# Fitting a minibinder to a Brachybacterium N-acetyltransferase domain

The chemical problem at this site was to cover greasy side chains while accommodating the charges scattered among them. The target, an N-acetyltransferase domain-containing protein from Brachybacterium, presented an exposed strand edge and patches of tryptophan, phenylalanine and leucine, bordered by arginines and glutamates. All structures and changes in binding described here were computed, not measured.

Target sequence: MWPSVFGPVADEHQWRTGFWEQHRGRADFRLITAEGGDSLLGFAWGCTGERGQWWADMVHAAIEADADDWVGGHFEVVELAVGPEHRGSGLGGALFDALLADLEHDRALLQTDVDPDGAGHRLYRRRGWTVLGELSPGKVIMGTRLAA

Starting binder, 64 residues: SIDYDLYPYEVNEDGELVLVEKISSKDGSKETSEVQTDDDDVFELLMDFRRKYGDVFASLFPNQ

In silico complex, binder last:
């Protein structure tokens, strides 16, 4: 049960217009949902990132070496979400693997918590992702080369 | 382990959101699909998730 009343339509409208529609309109948009028992259990989505976009430019500035090789035309993992009662079940990995399957991109980027034992960090490290730099206090950039 | 299906969505050349295939966790089978999907239905599905888990939501970007 949620302790606060869901805000006015403007909150959902702001998320829809200010975040969802912007990313949905980017090249190579992909969304994976995991559904069972009439419920959404988790989801993952991403798109092509390009220089000139806010996050991509921050990442470019934070990667000390080879930033031009990593940023621009990359697949950008935007969100990976798993319901709390399904964490530790392998669902996050399944969503992640499906999101990255058969992409034409030669590399992918994301940010995650700096803690190497953090929820996402372990998942990405086991899949060969490496830390490319610190984006901000507590957050690192991870990347991987995708099979061509 | 839990039973679920994976539903991949992509945007086609006409800018339409389409369900591309369904992947069953039970047997790993895939069903090829090119069914156009209503954007509003997908958006509402994700928003219901946020309403349910508003205080507990994992995101890979800083504005979670």
């Amino acid at each position: 049960m949620w302790p606060s009343v869901f805000g006015p339509v403007a909150d959902e409208h702001q998320w829809r217009t200010g975040f969802w529609e912007q990313h949905r309109g980017r090249a190579d948009f992909r969304l994976i949902t995991a559904e069972g028992g009439d419920s959404l259990l988790g989801f993952a989505w991403g798109c092509t990132g390009e220089r000139g976009q806010w996050w991509a430019d921050m990442v470019h500035a934070a990667i000390e070496a080879d930033a031009d090789d990593w940023v621009g035309g990359h697949f950008e993992v935007v969100e990976l979400a798993v319901g709390p009662e399904h964490r530790g079940s392998g669902l996050g990995g399944a969503l992640f693997d499906a999101l990255l399957a058969d992409l034409e991109h030669d590399r992918a980027l994301l940010q995650t918590d700096v803690d190497p034992d953090g929820a996402g960090h372990r998942l990405y490290r086991r899949r060969g992702w490496t830390v490319l730099g610190e984006l901000s206090p507590g957050k690192v950039i991870m990347g991987t080369r995708l099979a061509a | 382990s839990i039973d679920y299906d994976l539903y991949p969505y992509e945007v086609n050349e006409d800018g339409e959101l389409v369900l591309v295939e369904k992947i069953s966790s039970k047997d790993g089978s895939k069903e090829t699909s090119e069914v156009q999907t209503d954007d509003d239905d997908v958006f509402e599905l994700l928003m219901d998730f946020r309403r349910k888990y508003g205080d507990v939501f994992a995101s890979l970007f800083p504005n979670q």

The binder's first strand paired with the target's backbone at Leu31, Thr33 and Glu35. Its helix lay across the target's Trp15, Trp20, Leu40 and Phe43, then led into a C-terminal loop. A script chose the edits, and each mutant was built on and compared with the best design so far, the baseline.

## The helix and the strand edge

E10P, F43Y, K52A and D55Q, and their predicted consequence for complex formation: a large loss. Binder positions 10 and 52 gave up salt bridges to the target's Arg30 and Glu85. The new Tyr43 still lay against the target's Trp15, Arg16 and Trp20, and Gln55 had no lasting contact. Proline lacks a backbone NH and suits strands poorly, so it may have distorted this one, whose neighboring contacts with the target's Ile32 and Leu41 also thinned. No edit was isolated.

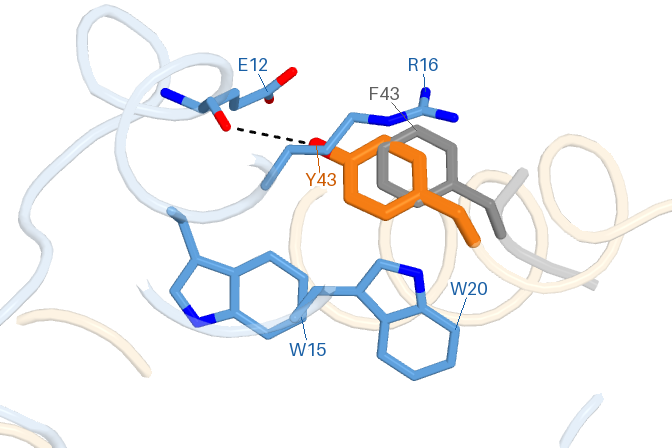
F43Y beside the target's Trp15, Arg16 and Trp20, with the old side chain gray, the new one orange and target residues blue. Dashes in these pictures mark polar contacts in a single prediction; the text counts only contacts that most of the models share.

L45M with L60Q was evaluated for its effect on binding, and the prediction was neutral. The binder's Met45 covered the target's Leu40, as leucine had. Gln60 moved from the target's Glu79 to Phe19, Trp55 and Val78, hydrogen bonding to His23, Glu76 and the Val78 backbone. Those additions brought no net benefit, and the starting design remained the baseline.

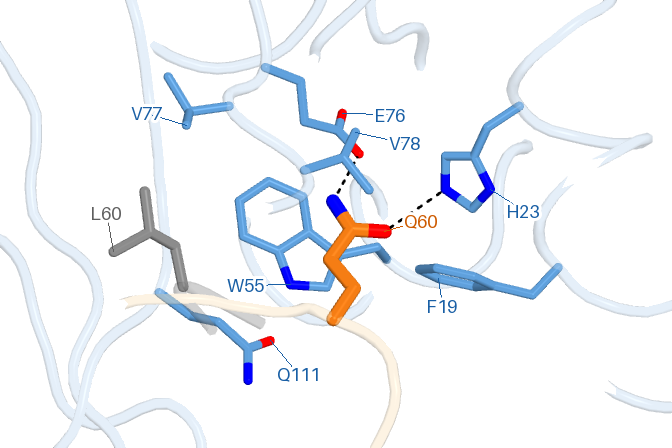
L60Q near the target's Phe19, His23, Trp55, Glu76 and Val78, with the old binder laid onto the new pose.

The predicted effect on affinity of I2L with Y7M was beneficial. The binder's Leu2 kept isoleucine's contact with the target's His86 and also reached Leu41. Met7 preserved the backbone hydrogen bond to the target's Thr33 and the contact with Glu35, while adding side-chain contact with Thr33. The binder's Tyr4 and Tyr9 also settled against the target's Ala34 and Thr33, respectively. A snugger nonpolar fit along the strand edge plausibly helped, and both edits entered the baseline.

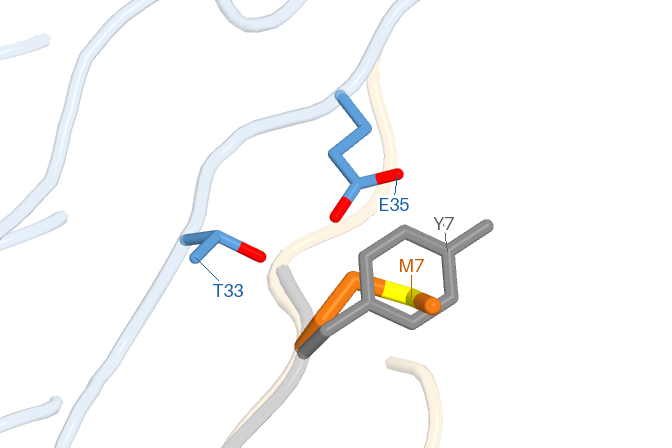
Y7M beside the target's Thr33 and Glu35.

## The helix end and the C-terminal loop

Introduced into the baseline, Y53F and F61H produced no net change in predicted binding. Without its hydroxyl, binder residue 53 lost the hydrogen bond to the target's Glu85, though its ring stayed on Gly83 and Pro84. His61 retained the target's Phe19 and Val78, added His23 and Trp55, and hydrogen bonded to Glu76. The changes may have offset each other, or each mattered little. Neither was kept.

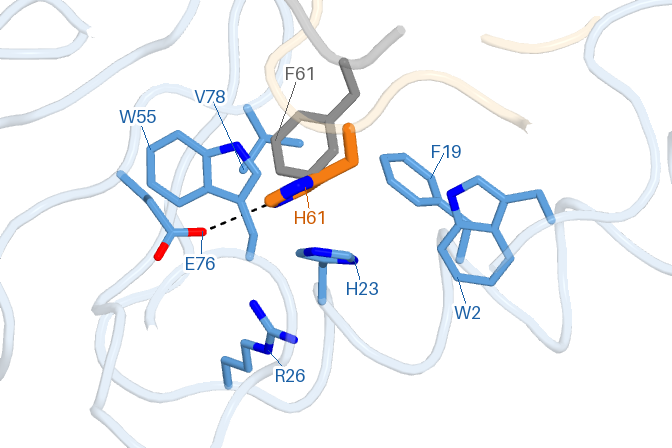
F61H among the target's Phe19, His23, Trp55, Glu76 and Val78.

F57W with A58G likely made the binder neither tighter nor looser. The binder's Phe57 had rested on the target's Ala81, whereas the larger tryptophan only grazed Val82 and Arg87. Position 58 was marginal as either alanine or glycine. The result suggested that this stretch of loop contributed little.

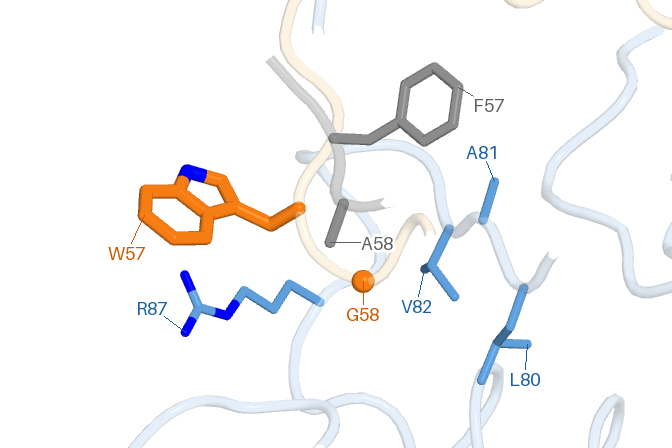
F57W and A58G near the target's Leu80, Ala81, Val82 and Arg87.

For F61L with P62E, the computed consequence for complex formation was no difference. The binder's Leu61 left the target's Phe19 and Val78 and merely skimmed Phe6 and Glu79. Glu62, like the proline before it, stayed at the fringe of the target's Gln111 and Lys139. An aromatic ring at binder position 61 appeared dispensable.

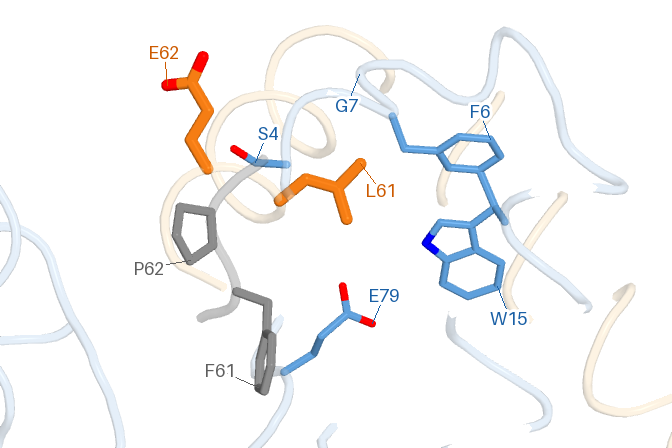
F61L and P62E with the target's Phe6, Trp15 and Glu79, the old binder laid onto the new pose.

## The hairpin and the region around target Glu79

L17H with R50Q was evaluated next, and the call on predicted binding was unfavorable. The binder's Arg50 had lain against the target's Trp15 and formed a salt bridge with Glu79. Shorter, uncharged glutamine did neither and met the target's Phe43 instead. His17 kept the target's Phe29 and added Trp20, but the pose shifted, breaking the links from the binder's Glu10 and Gly15 to the target's Arg30 and Arg24. Losing the cation was a plausible cause, although the histidine could have contributed.

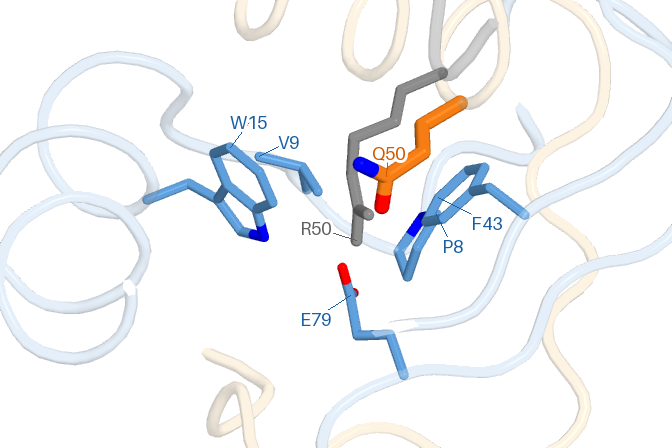
R50Q near the target's Trp15, Phe43 and Glu79.

The expected effect on affinity of D5Y, P8A, S59A and N63S was beneficial, and all four joined the baseline. The contacts did not explain why. The binder's Tyr5 made the same backbone bond to the target's Glu35 as aspartate had, Ala8 loosened its hold on Ile32, and Ala59 gave up a hydrogen bond to Glu79. Position 63 stayed free of the target. Removing an acid near the target's Glu35, or a proline from the pairing strand, might have helped, but neither was tested alone.

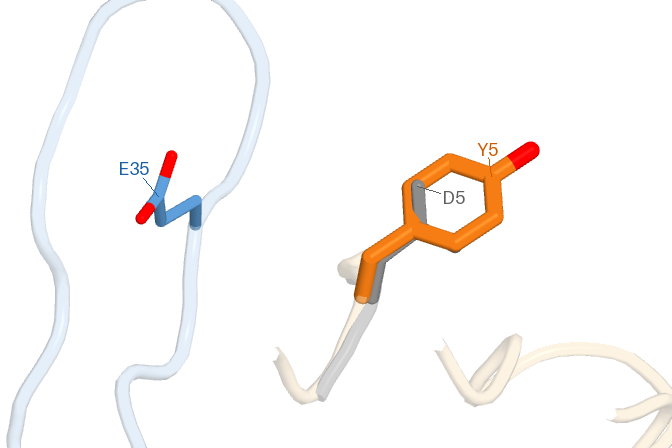
D5Y beside the target's Glu35.

In this new baseline, L2I, E10Q, L60I and Q64R produced no net change in modelled binding. The binder's Ile2 lost the target's Leu41, and Gln10 lost the salt bridge to Arg30. Meanwhile, Ile60 went from leucine's glancing contact with the target's Val78 to backbone pairing with it, also meeting Trp55, Glu76 and Val77. The previously free position 64 reached the target's Gln14. Unless these gains compensated, the Arg30 salt bridge was worth little.

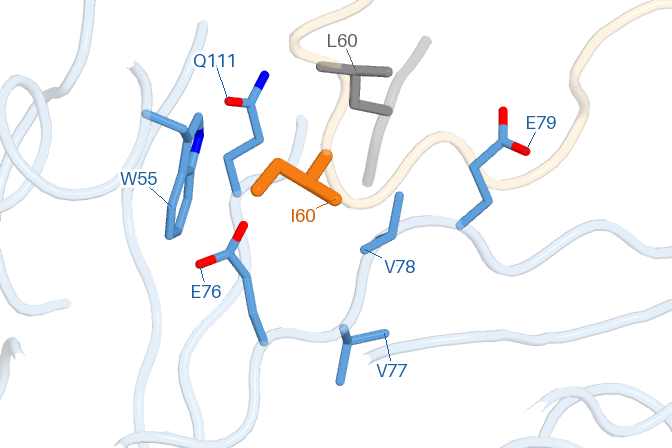
L60I beside the target's Trp55, Glu76, Val77 and Val78, with the old binder laid onto the new pose.

A8L with L60I likely left the binder neither tighter nor looser. Leu8 filled out alanine's light contact, lying against the target's Arg30 and Ile32. This time the binder's Ile60 landed on the target's Pro84. The same residue finding such different partners suggested a loop with no settled position, so its contacts deserved little weight.

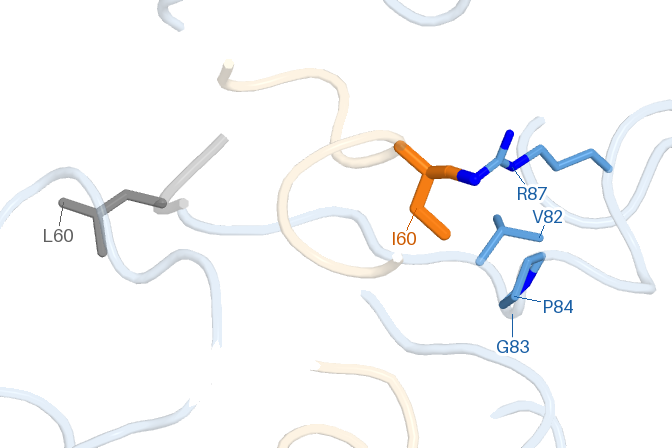
L60I near the target's Gly83, Pro84 and Arg87, with the old binder laid onto the new pose.

## The helix face and the nonpolar patches

L45N with R51F had a loss as its predicted consequence for complex formation. Small, polar Asn45 hardly reached the target's Leu40, which both leucine and methionine had covered. The binder's Arg51 had touched the target's Val9 and paired with Glu12, whereas phenylalanine met only Pro8. The binder's Asp55 also drew near the like-charged target Glu79. Poorer burial and less favorable electrostatics could each have contributed.

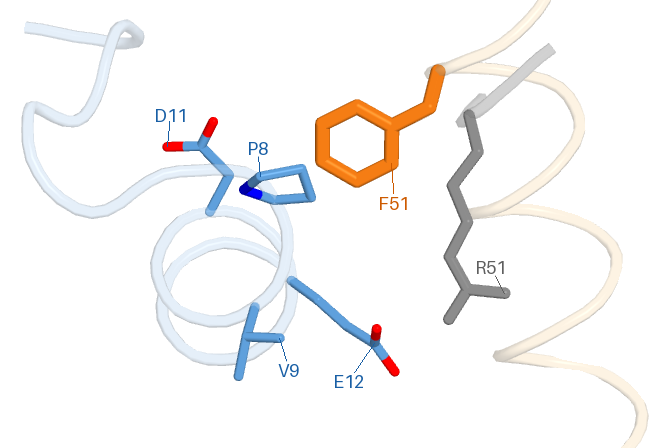
R51F near the target's Pro8, Val9, Asp11 and Glu12.

When L17Q, D40A, L46D and L60W were evaluated together, the prediction for binding was strongly unfavorable. The binder's Leu46 had nestled among the target's Trp20, Leu31 and Phe43, and aspartate held none of them. Gln17 left the target's Phe29, Ala40 lost the salt bridge to Arg16, and the pose shifted, with Trp60 settling on the target's Gln111. Burying a carboxylate among nonpolar groups is costly, making L46D the leading suspect, though an unconfirmed one.

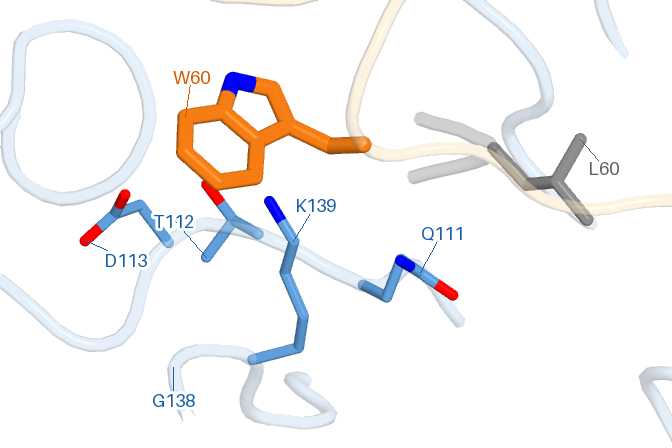
L60W near the target's Gln111, Thr112 and Asp113, with the old binder laid onto the new pose.

The computed effect on affinity of L6W with F49L was detrimental. The binder's Phe49 had spanned the target's Leu40, Gly42, Phe43 and Ala81 through Gly83, but leucine reached only Leu40 and Phe43. Trp6 kept leucine's contacts with the target's Ile32, Ala34, Ala94 and Leu95 and added Leu91, while the binder's Leu2 slipped off His86. The smaller residue 49 probably underfilled its patch, though crowding by tryptophan could not be excluded.

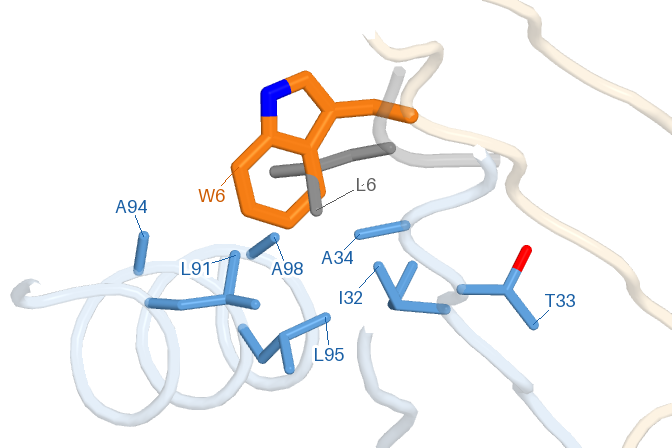
L6W among the target's Ile32, Ala34, Leu91, Ala94 and Leu95.

Placed in the baseline, R50K and P62I produced no net change in predicted binding. The binder's Lys50 preserved both the contact with the target's Trp15 and the salt bridge to Glu79, and added Val9. Position 62 remained peripheral, drifting from the target's Asp113 toward Val5 and Gln111. Set beside the glutamine mutant, this suggested that a long, positive side chain suited position 50.

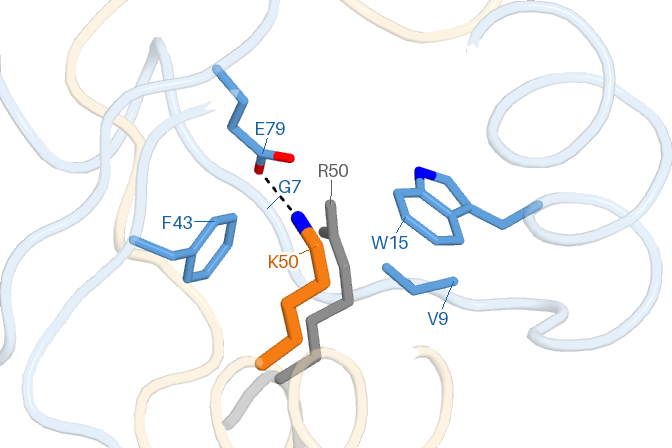
R50K beside the target's Val9, Trp15 and Glu79.

## The rim and the target's Arg16, Trp20 and Arg24

V11A, K52E, F61Y and P62V likely made the binder neither tighter nor looser. Ala11 retreated from the target's Arg24 and Phe29, while the binder's Leu17 picked up Arg24. The binder's Lys52 had only skirted the target's Glu85 in this baseline, so reversing its charge removed little. Tyr61 and Val62, previously marginal positions, found the target's Phe19, His23 and Val78, and its Val5, respectively, without net benefit.

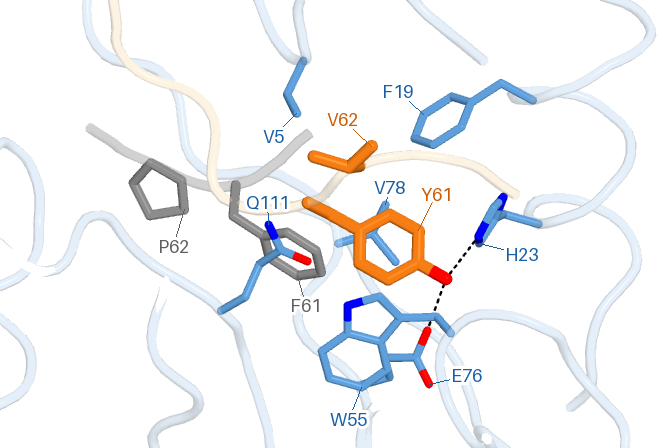
F61Y and P62V near the target's Val5, Phe19, His23 and Val78.

D40E and D55P, and their modelled consequence for complex formation: no difference. The binder's Glu40 kept aspartate's salt bridge to the target's Arg16, which apparently accepted either length of acid. Pro55 only brushed the target's Phe6, replacing a residue that had no lasting contact.

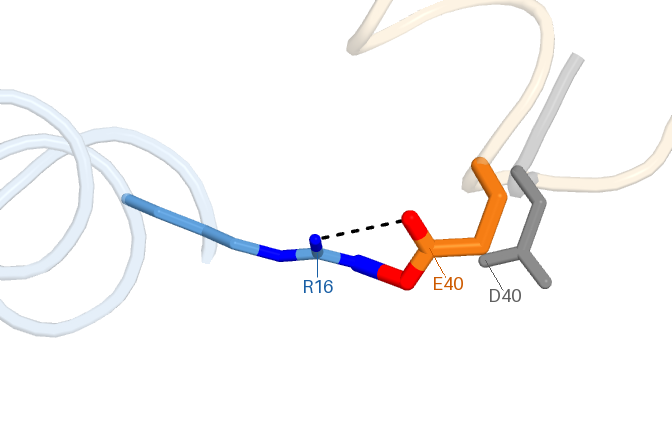
D40E beside the target's Arg16.

E16K with L17I was assessed for its effect on binding, and the prediction was neutral. Binder residue 16 stayed at the edge of the target's Arg24 with either charge, probably too loosely engaged to matter. Ile17 traded the target's Phe29 for Arg24, so that particular aromatic contact seemed replaceable.

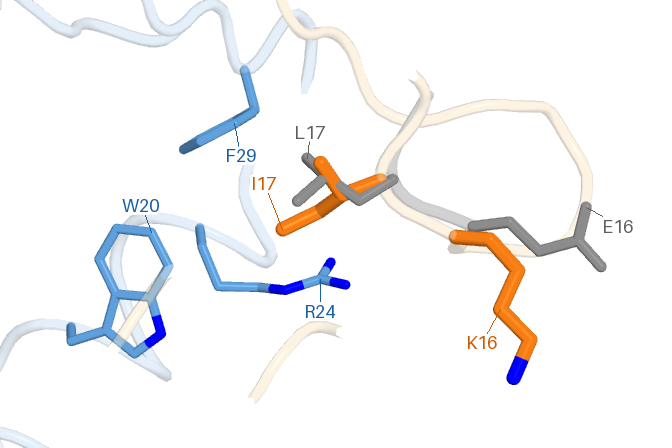
L17I and E16K near the target's Trp20, Arg24 and Phe29.

No effect on affinity was expected from F43I, L45H, R51N and A59D. The binder's Ile43 retained the target's Trp15, Arg16 and Trp20. His45 still covered the target's Leu40 and hydrogen bonded to Glu35. Asn51 lost the target's Val9 and Glu12, while Asp59, in place of a marginal alanine, hydrogen bonded to Thr112, Tyr124 and the Leu80 backbone. The Glu12 salt bridge therefore looked expendable here, hinting that the earlier L45N and R51F loss involved uncovering Leu40 or introducing phenylalanine.

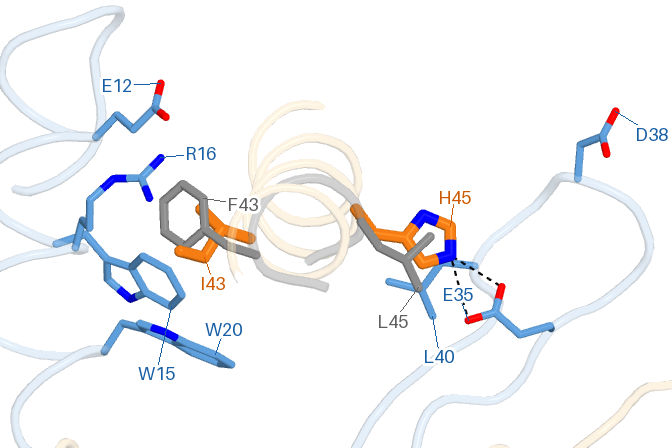
F43I and L45H with the target's Trp15, Arg16, Trp20, Glu35 and Leu40.

## What this target wants from a binder

The best design carried I2L, D5Y, Y7M, P8A, S59A and N63S. It was predicted to bind far better than the start, with a confidently modelled interface.

Best design: SLDYYLMAYEVNEDGELVLVEKISSKDGSKETSEVQTDDDDVFELLMDFRRKYGDVFAALFPSQ

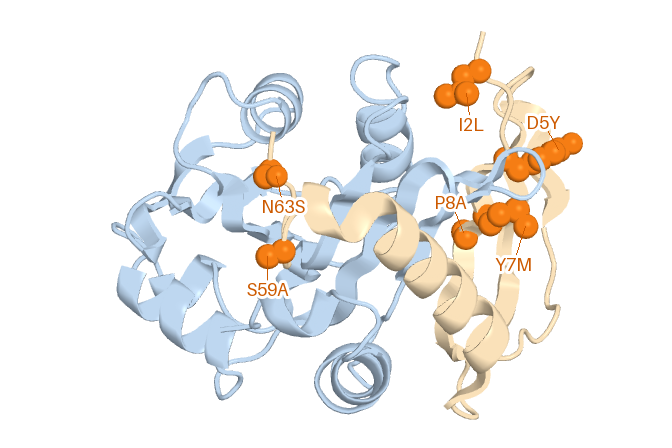
The whole final complex, with the target pale blue, the binder pale orange and side chains that differ from the start as orange spheres.

The predictions favored a strand paired through binder positions 5, 7 and 9 with the target's Glu35, Thr33 and Leu31. Both improvements included edits in this N-terminal region, leaving Leu2, Tyr5, Met7 and Ala8, while the binder's Leu6 stayed against the target's Ile32, Ala34, Ala94 and Leu95.

On the binder's helix, they favored leucine at 46, a broad aromatic ring at 49, a hydrophobic residue such as phenylalanine or isoleucine at 43, and a side chain at 45 able to cover the target's Leu40. Arginine or lysine at 50 suited the target's Trp15 and Glu79, and either acid at 40 suited its Arg16. Binder positions 16 and 52 tolerated charge reversal, and extra contacts from the C-terminal loop brought no evident gain.

The predictions argued against proline at binder position 10, a charge at 46, polar residues at 17, a short polar residue at 45, and losing the cation at 50. They also disfavored tryptophan at 6 paired with a smaller residue at 49. Each warning came from combined edits, so the share owed to any single one remained an inference.